The target is a UPF0033 domain-containing protein from the Terrabacteria group.

Target sequence: MAEVDVRGFSCPVPLMRTKKALESDPEKITVLVDSGTAKANVVNLLKDSSYQVTVEETAEGWTITGTKS

Starting nanobody, numbered sequentially along the chain: EVQLLESGGGEVQPGGSLRLSCAASGFSVSGYRRSWYRQAPGKQREWVSIIMISGFTFYAESVKGRFTISRDNAKNTLYLQMSSLRAEDTAVYYCARLELLDEGSDDGYKVYWGQGTLVTVKP

This is the structural model for those sequences.
């Protein structure tokens, strides 16, 4: 399991940090973002990396969860 | 020594197309995350696009579907193909090499900048 909190960072940092976390090939990854651009790009990165993706809206932004299988 | 040189900017009509180039020296373009940024007059520099070391590409929402980032490893050059250009795309465009910093950095990365190339979309 990997957790990545990139709230407070502008693009492309959310993408770069998420991609680094994916290097361990985790079964589950959770990414916290606070902009619509970061949300859209992180979702696409996880889908391109063959994860199933769910998104929950929060008071500060979104929680994005990727799971294998 | 890392050097980045943009070219291909100019004036274009709305709906037109341009291809920007960024010739690199001092490093191989395939070994690093590469990005385009832009800065319109009176505004902060904003991120436009990135190509990751793996080759995956990502875009700011404002340019998605209209701009394509690519690289040519044999020519050591980064490209930005721009189409369906609009007045709001008028800016100085900068290519960049990005390095993630693992600790001790508020931004979490370091940027090596080019000099910029001006794109003007005329009415």
């Amino acid at each position: 399991m990997a957790e990545v909190d990139v709230r407070g960072f502008s693009c492309p940092v959310p993408l770069m940090r998420t991609k680094k976390a994916l290097e361990s090939d985790p079964e589950k990854i959770t990414v916290l973002v606070d902009s619509g651009t970061a949300k859209a790009n992180v979702v696409n990165l996880l889908k391109d990396s063959s994860y199933q993706v769910t998104v929950e809206e929060t008071a500060e932004g979104w929680t994005i969860t990727g799971t294998k299988s | 020594e890392v050097q980045l040189l943009e070219s291909g900017g100019g004036e274009v009509q709305p709906g037109g197309s341009l291809r920007l180039s960024c010739a690199a020296s001092g490093f191989s373009v395939s070994g690093y995350r590469r990005s385009w940024y832009r800065q319109a007059p009176g505004k902060q520099r904003e991120w436009v696009s990135i190509i990751m070391i793996s080759g995956f590409t990502f875009y700011a929402e404002s340019v998605k579907g209209r701009f394509t980032i690519s690289r040519d490893n044999a020519k050591n050059t980064l490209y930005l193909q721009m189409s369906s250009l609009r007045a709001e795309d008028t800016a100085v465009y900068y290519c960049a090499r990005l390095e993630l910093l693992d600790e001790g950095s508020d931004d979490g990365y370091k940027v090596y900048w080019g000099q910029g190339t001006l794109v003007t979309v005329k009415p």

All structures and binding outcomes here are computed predictions, and none comes from an assay.

Candidate 1 is Y59N/L100E. In the binder, Tyr59 makes a backbone hydrogen bond to target Asn41, and Leu100 rests on target Met16 and Lys20. In the prediction, the pair seems to hurt binding, so the start remains the running best. No reliable pose emerges. A charge beside Met16 may be costly, but the two mutations cannot be separated.

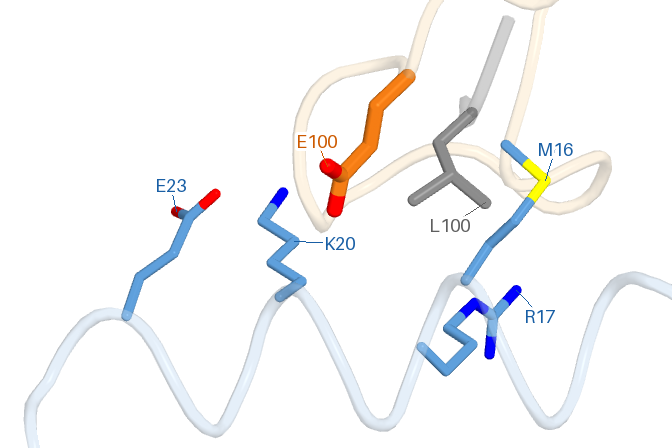
L100E near target Met16, Arg17 and Lys20, with the old side chain gray, the new one orange and the target's residues blue. These views use one predicted model apiece and draw its polar contacts as dashes; the description keeps to bonds found in a majority of the models.

Candidate 2 is S54G, at a CDR2 serine that grazes target Lys19. This binder is predicted to be comparable to the running best and is not kept. Gly54 has no lasting contact, and binder Met52 loses its packing on target Met16. The serine probably contributes little.

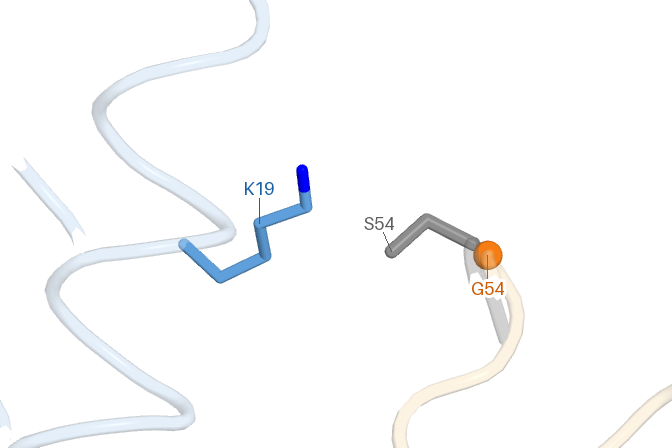
S54G beside target Lys19.

Candidate 3 is Y109L, at a CDR3 tyrosine lying against target Val13 and Met16. If it is introduced, the predicted verdict is improvement, and it becomes the running best. Leu109 keeps both contacts, while binder Leu100 gains target Arg17. A smaller aliphatic side chain may let the loop settle more closely against this helix.

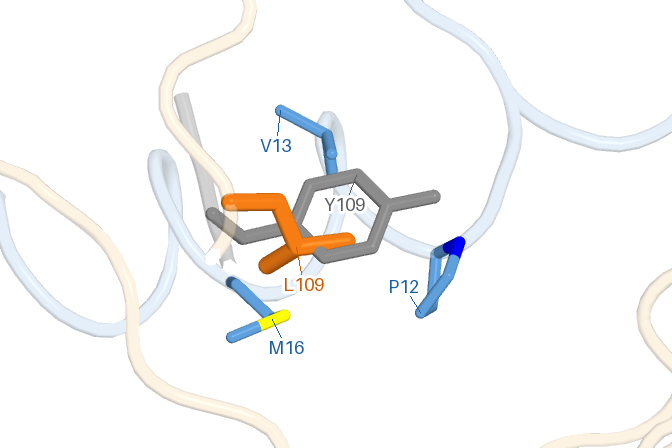
Y109L with target Pro12, Val13 and Met16.

Candidate 4 is L98A, at a CDR3 leucine touching target Pro12 and Met16. The substitution greatly reduces predicted affinity and is dropped. The complex cannot be placed with confidence. Alanine probably leaves a gap where leucine covers nonpolar target surface.

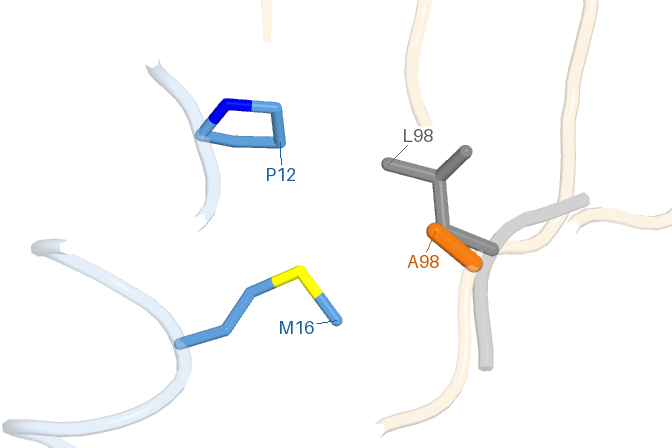
L98A with target Pro12 and Met16.

Candidate 5 is D102I/L109H. Binder Asp102 pairs with target Lys20 in the start but has no steady contact in the running best, while Leu109 covers target Val13 and Met16. Our model estimates sharply diminished binding, and neither mutation is kept. The pose is uncertain. Polar histidine may suit that hydrophobic patch poorly, though Ile102 could share the blame.

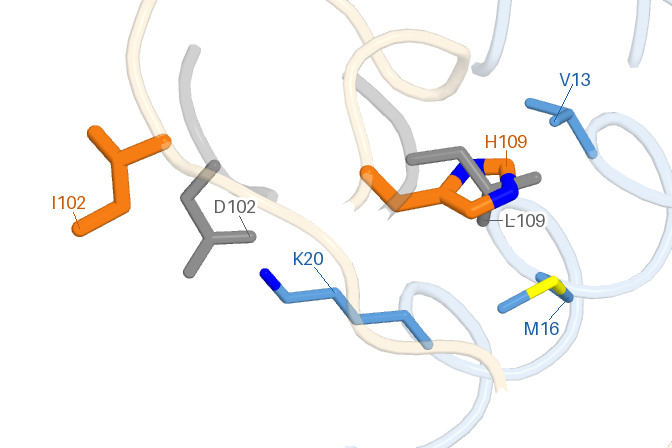
D102I/L109H laid onto the earlier design's pose, with target Val13, Met16 and Lys20.

Candidate 6 is M52F/F56N. In CDR2, Met52 touches target Lys19, and Phe56 lies on target Leu45 and Asp48. The pair seems to help predicted binding and joins the running best. Phe52 spans target Leu15, Met16 and Lys19, whereas Asn56 only brushes Lys19. The new ring's broader packing plausibly outweighs the loss of the old one, although neither mutation is tested alone.

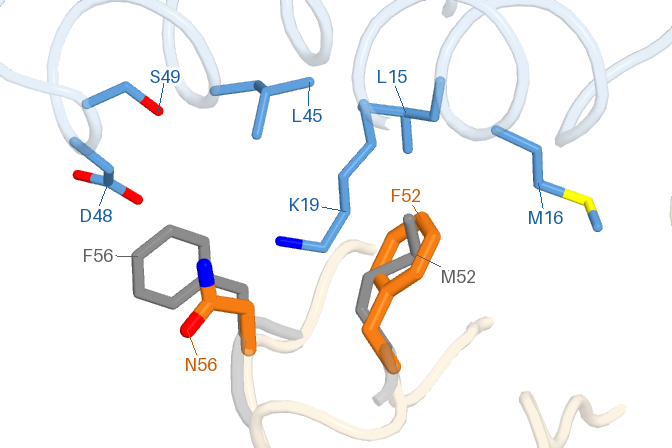
M52F/F56N with target Leu15, Met16, Lys19, Leu45 and Asp48.

Candidate 7 is I50F/D107M. Binder Ile50 sits on target Pro12 and Met16, and Asp107 skims target Phe9 and Val13. This binder is a weaker predicted hit than the running best and is set aside. Phe50 keeps the same partners, while Met107 packs against target Phe9 and Arg17, with a backbone hydrogen bond to the latter. These contacts do not explain the decline, though the larger ring may crowd its site.

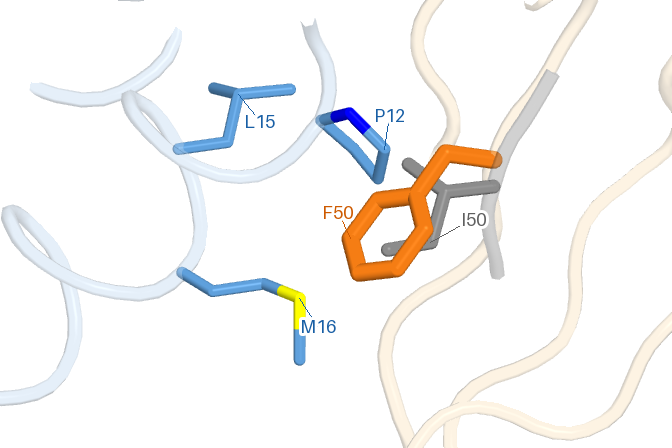
I50F with target Pro12, Leu15 and Met16.

Candidate 8 is F52Y, adding a hydroxyl to the ring that covers target Leu15, Met16 and Lys19. With this mutation, the computed verdict is severe impairment, so Phe52 stays. No dependable pose is found. The site may lack the room or the hydrogen-bond partner that a hydroxyl needs.

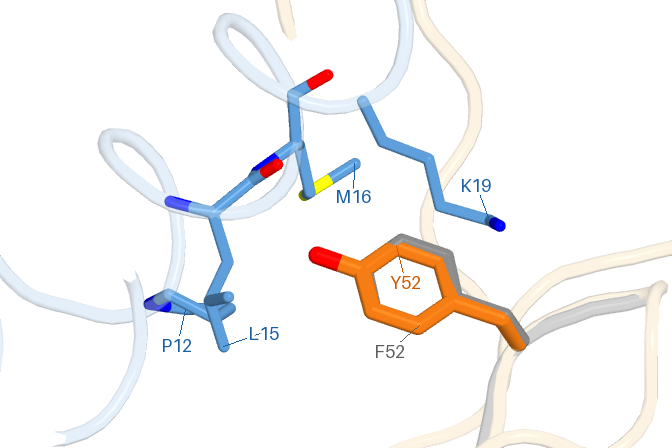
F52Y laid onto the earlier design's pose, with target Leu15, Met16 and Lys19.

Candidate 9 is F52I/F58K. Binder Phe52 contacts target Leu15, Met16 and Lys19, and Phe58 lies across target Leu15, Asn41, Asn44 and Leu45. The substitutions greatly reduce expected affinity and are discarded. The binding geometry is unresolved. Isoleucine may lack the ring's reach, and lysine brings charge near two target leucines, so either could be responsible.

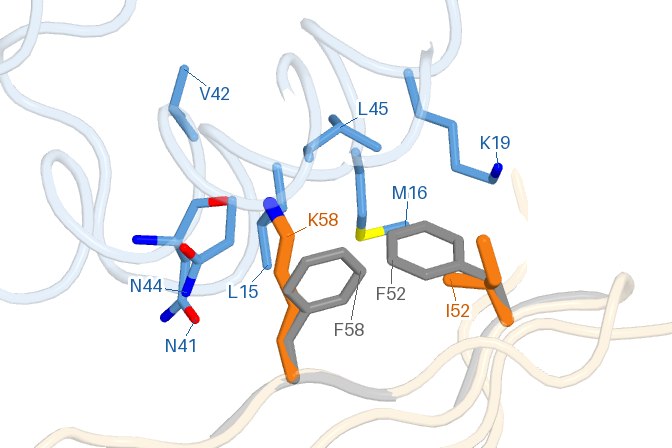
F52I/F58K laid onto the earlier design's pose, with target Leu15, Met16, Lys19, Asn41 and Leu45.

Candidate 10 is R33T, at a CDR1 arginine leaning on target Met16. Our model estimates that it boosts binding, making this the running best. Thr33 scarcely reaches Met16, and binder Asn56 gains a hydrogen bond to target Lys19. Removing a long cation may help at a helix that carries Arg17, Lys19 and Lys20 alongside its hydrophobic patch.

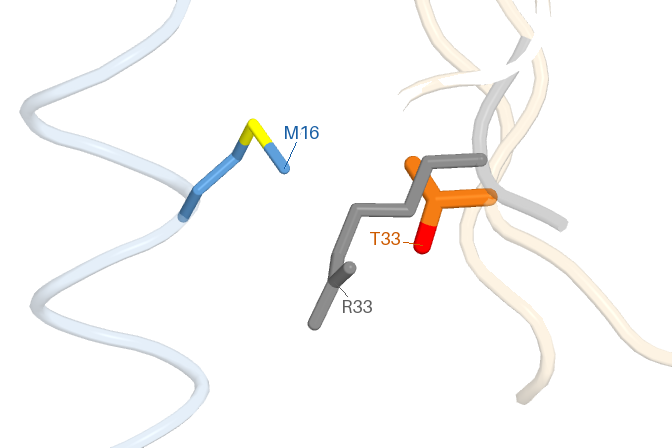
R33T beside target Met16.

Candidate 11 is L100W/L109M. Binder Leu100 touches target Met16, Arg17 and Lys20, and Leu109 touches target Val13 and Met16. The pair seems to hurt modelled binding badly, so both leucines stay. Trp100 keeps the same partners, Met109 loses Val13, and framework Trp47 gains target Leu15. The lost Val13 contact or tryptophan's bulk may matter, but the contacts hardly account for so large a drop.

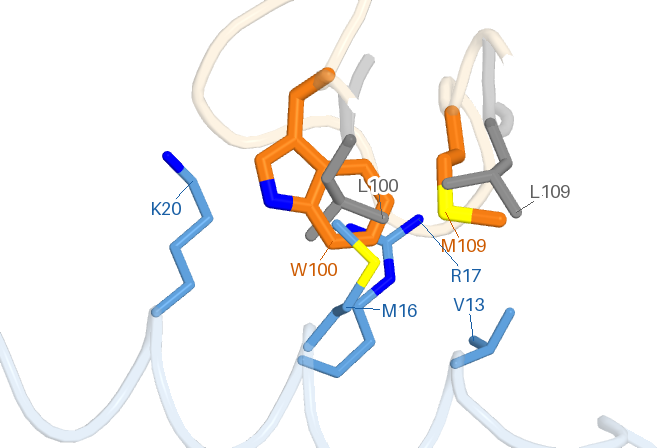
L100W/L109M with target Val13, Met16, Arg17 and Lys20.

Candidate 12 is N56Q/D106E. Binder Asn56 hydrogen-bonds to target Lys19, and Asp106 lightly touches target Phe9. The binder is computed to be a comparable hit to the running best, which stands. Gln56 and Glu106 reproduce those contacts, suggesting that both positions have room for an extra methylene.

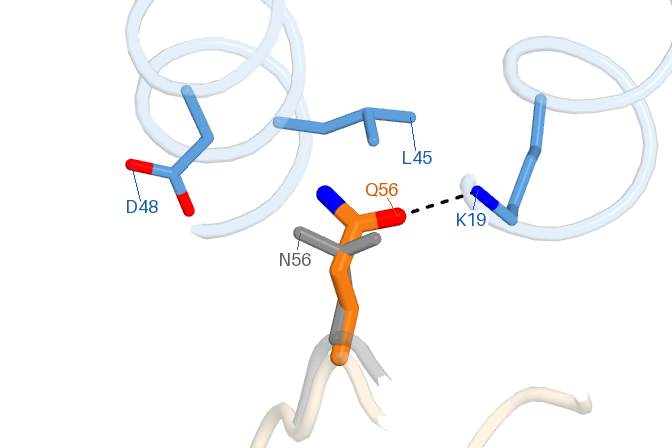
N56Q with target Lys19, Leu45 and Asp48.

Candidate 13 is D102T, at a CDR3 aspartate with no persistent target contact. If it is introduced, the expected verdict is essentially no change, and Asp102 is retained. Thr102 finds no steady partner either, so the charge here appears dispensable.

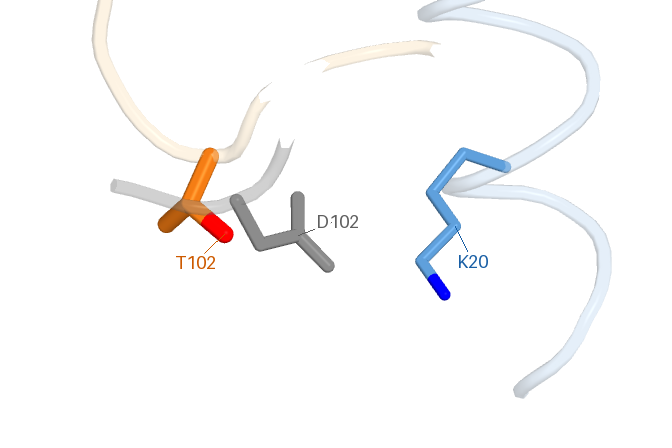
D102T near target Lys20.

Candidate 14 is R34M/F58G. Binder Arg34 has no regular contact with the target, while Phe58 covers target Leu15, Asn41, Asn44 and Leu45. The substitutions enhance predicted affinity, and both enter the running best. Met34 also lacks a steady contact, and Gly58 only grazes Leu15 and Asn41. Binder Asn56 now packs against target Leu45, while both it and Ser54 lose their hydrogen bonds to target Lys19. The contacts do not readily explain the gain. CDR2 may settle better without the ring, or Met34 may act through the nanobody's fold.

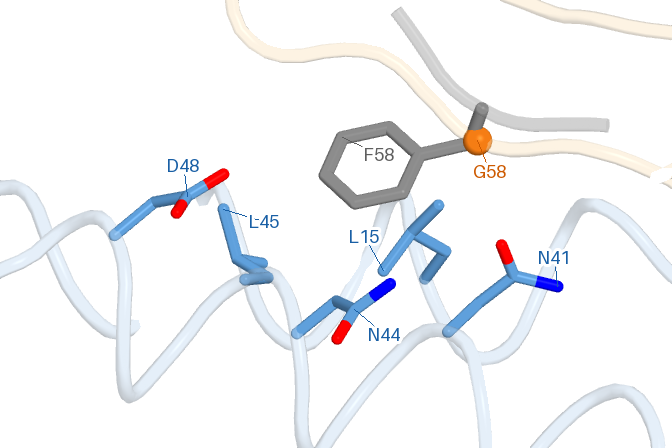
F58G with target Leu15, Asn41, Asn44 and Leu45.

Candidate 15 is F52E/G58H. Binder Phe52 rests on target Leu15, Met16 and Lys19, and Gly58 just reaches target Leu15 and Asn41. In the prediction, the pair seems to hurt binding severely, and it is dropped. Glu52 forms a salt bridge with Lys19 but gives up Leu15 and Met16, while His58 meets Leu15. Binder Asn56 loses target Leu45, and Tyr59 loses its backbone bond to target Asn41. An ion pair is probably a poor replacement for the ring's packing, though His58 may also disturb the loop.

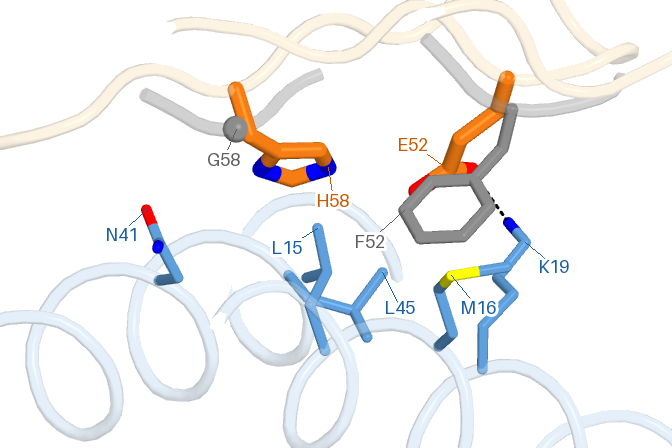
F52E/G58H with target Leu15, Met16, Lys19, Asn41 and Leu45.

Candidate 16 is N56Y/L98Q. Binder Asn56 touches target Leu45, and Leu98 touches target Met16. This binder is a weaker predicted hit than the running best and is not kept. Tyr56 packs against target Lys19, Leu45 and Asp48, hydrogen-bonding to Asp48 and the Leu45 backbone, and binder Ser54 regains its bond to Lys19. Gln98 makes only glancing contact with target Pro12 and Met16. Losing hydrophobic packing at position 98 probably outweighs the added bonds, in line with L98A, but Tyr56 is not tested alone.

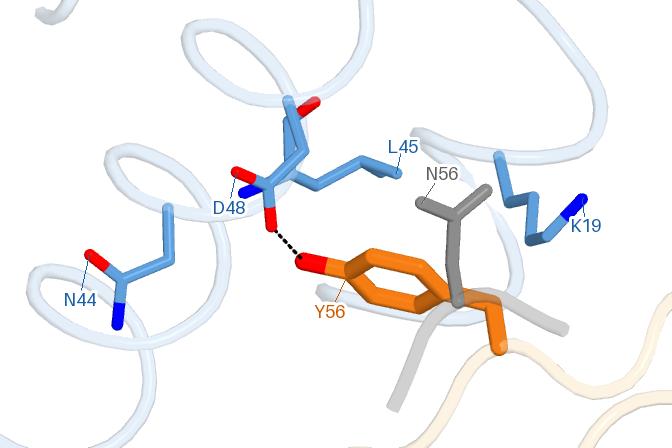
N56Y with target Lys19, Asn44, Leu45 and Asp48.

Candidate 17 is D107E, at a CDR3 aspartate that brushes target Val13. With it, the predicted verdict is no real change, and the running best stands. Glu107 only skims target Phe9 and Val13, as might be expected at the rim of an interface.

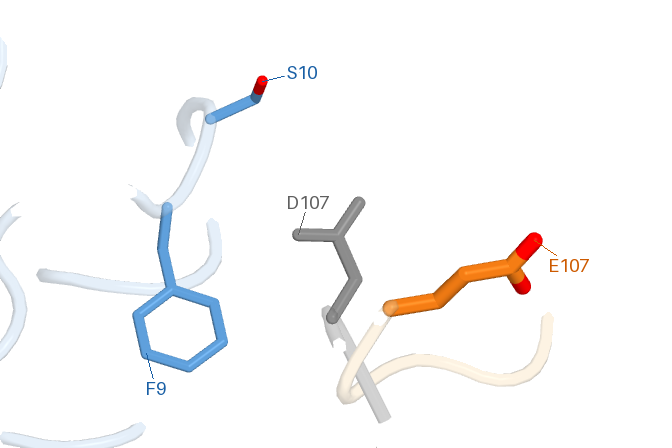
D107E near target Phe9 and Ser10.

Candidate 18 is F52Y/D106N. Binder Phe52 covers target Leu15, Met16 and Lys19, and Asp106 grazes target Phe9 and Arg17. The substitutions strongly reduce computed affinity and are discarded. Both new residues keep the old partners, although binder Asn56 loses target Leu45. These small shifts do not explain the size of the loss, but the result for F52Y alone points to the hydroxyl.

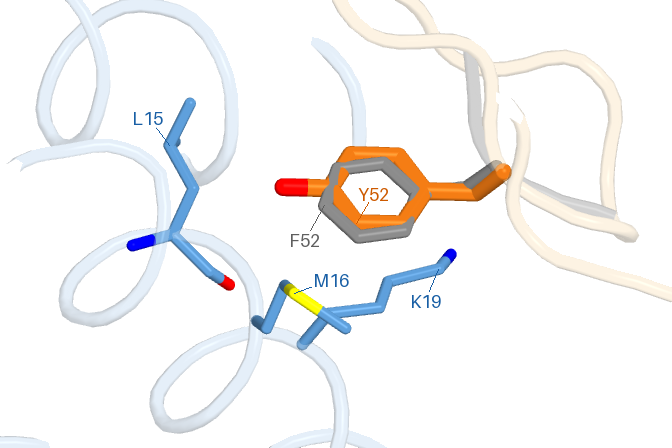
F52Y with target Leu15, Met16 and Lys19.

Candidate 19 is I50L/L98H. Binder Ile50 lies on target Pro12 and Met16, and Leu98 also meets Met16. Our model estimates diminished binding, so neither mutation is carried forward. Leu50 trades Met16 for target Leu15, while His98 keeps Met16. Elsewhere in the binder, Thr33 gains Met16 and Ser54 bonds to target Lys19, but Leu100 and Leu109 both lose Met16, and Leu100 also loses target Lys20. The altered shapes may displace CDR3 from the helix, with each mutation's share unknown.

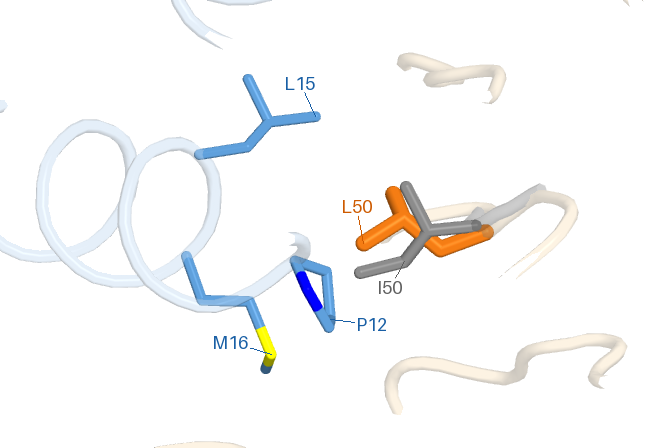
I50L with target Pro12, Leu15 and Met16.

The best design overall is candidate 14, which carries R33T/R34M/M52F/F56N/F58G/Y109L. It is predicted to bind far better than the start, and its interface is modelled with confidence.

Final sequence: EVQLLESGGGEVQPGGSLRLSCAASGFSVSGYTMSWYRQAPGKQREWVSIIFISGNTGYAESVKGRFTISRDNAKNTLYLQMSSLRAEDTAVYYCARLELLDEGSDDGLKVYWGQGTLVTVKP

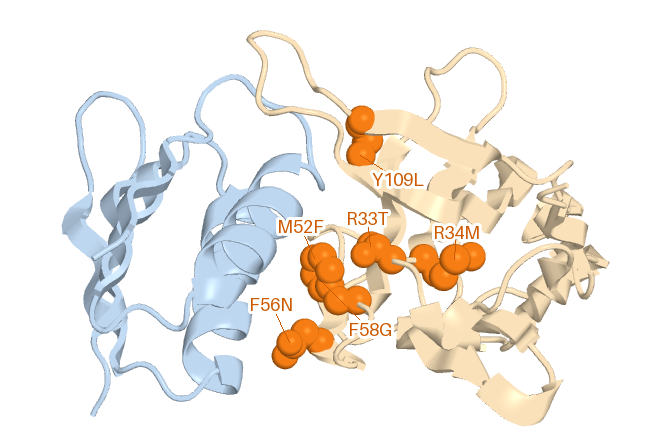
The whole final complex, with the target pale blue, the binder pale orange and the side chains that differ from the start as orange spheres.

The predictions favor a binder that surrounds target Met16 and its neighbors Pro12, Val13 and Leu15 with well-fitted nonpolar side chains. That means phenylalanine at binder position 52 and leucine at 98 and 109, each supported by a single mutation. Binder Ile50 and Leu100 complete the cluster, though they are varied only in paired mutations. Framework Trp47 rests on target Cys11 and Pro12, Asn56 meets target Leu45, and Tyr59 makes a backbone hydrogen bond to target Asn41.

Around this core, the predictions prefer threonine to arginine at binder position 33, and favor Asn56 together with Phe52, and Gly58 together with Met34. They are largely indifferent to Gly54, Gln56, Thr102 and glutamate at 106 or 107. They argue against a hydroxyl at 52 and a shortened side chain at 98. Less certainly, they also disfavor polar or charged residues within the cluster and large rings at 50 or 100. In these models, extra hydrogen bonds and salt bridges do not rescue a design whose packing around target Met16 is disturbed.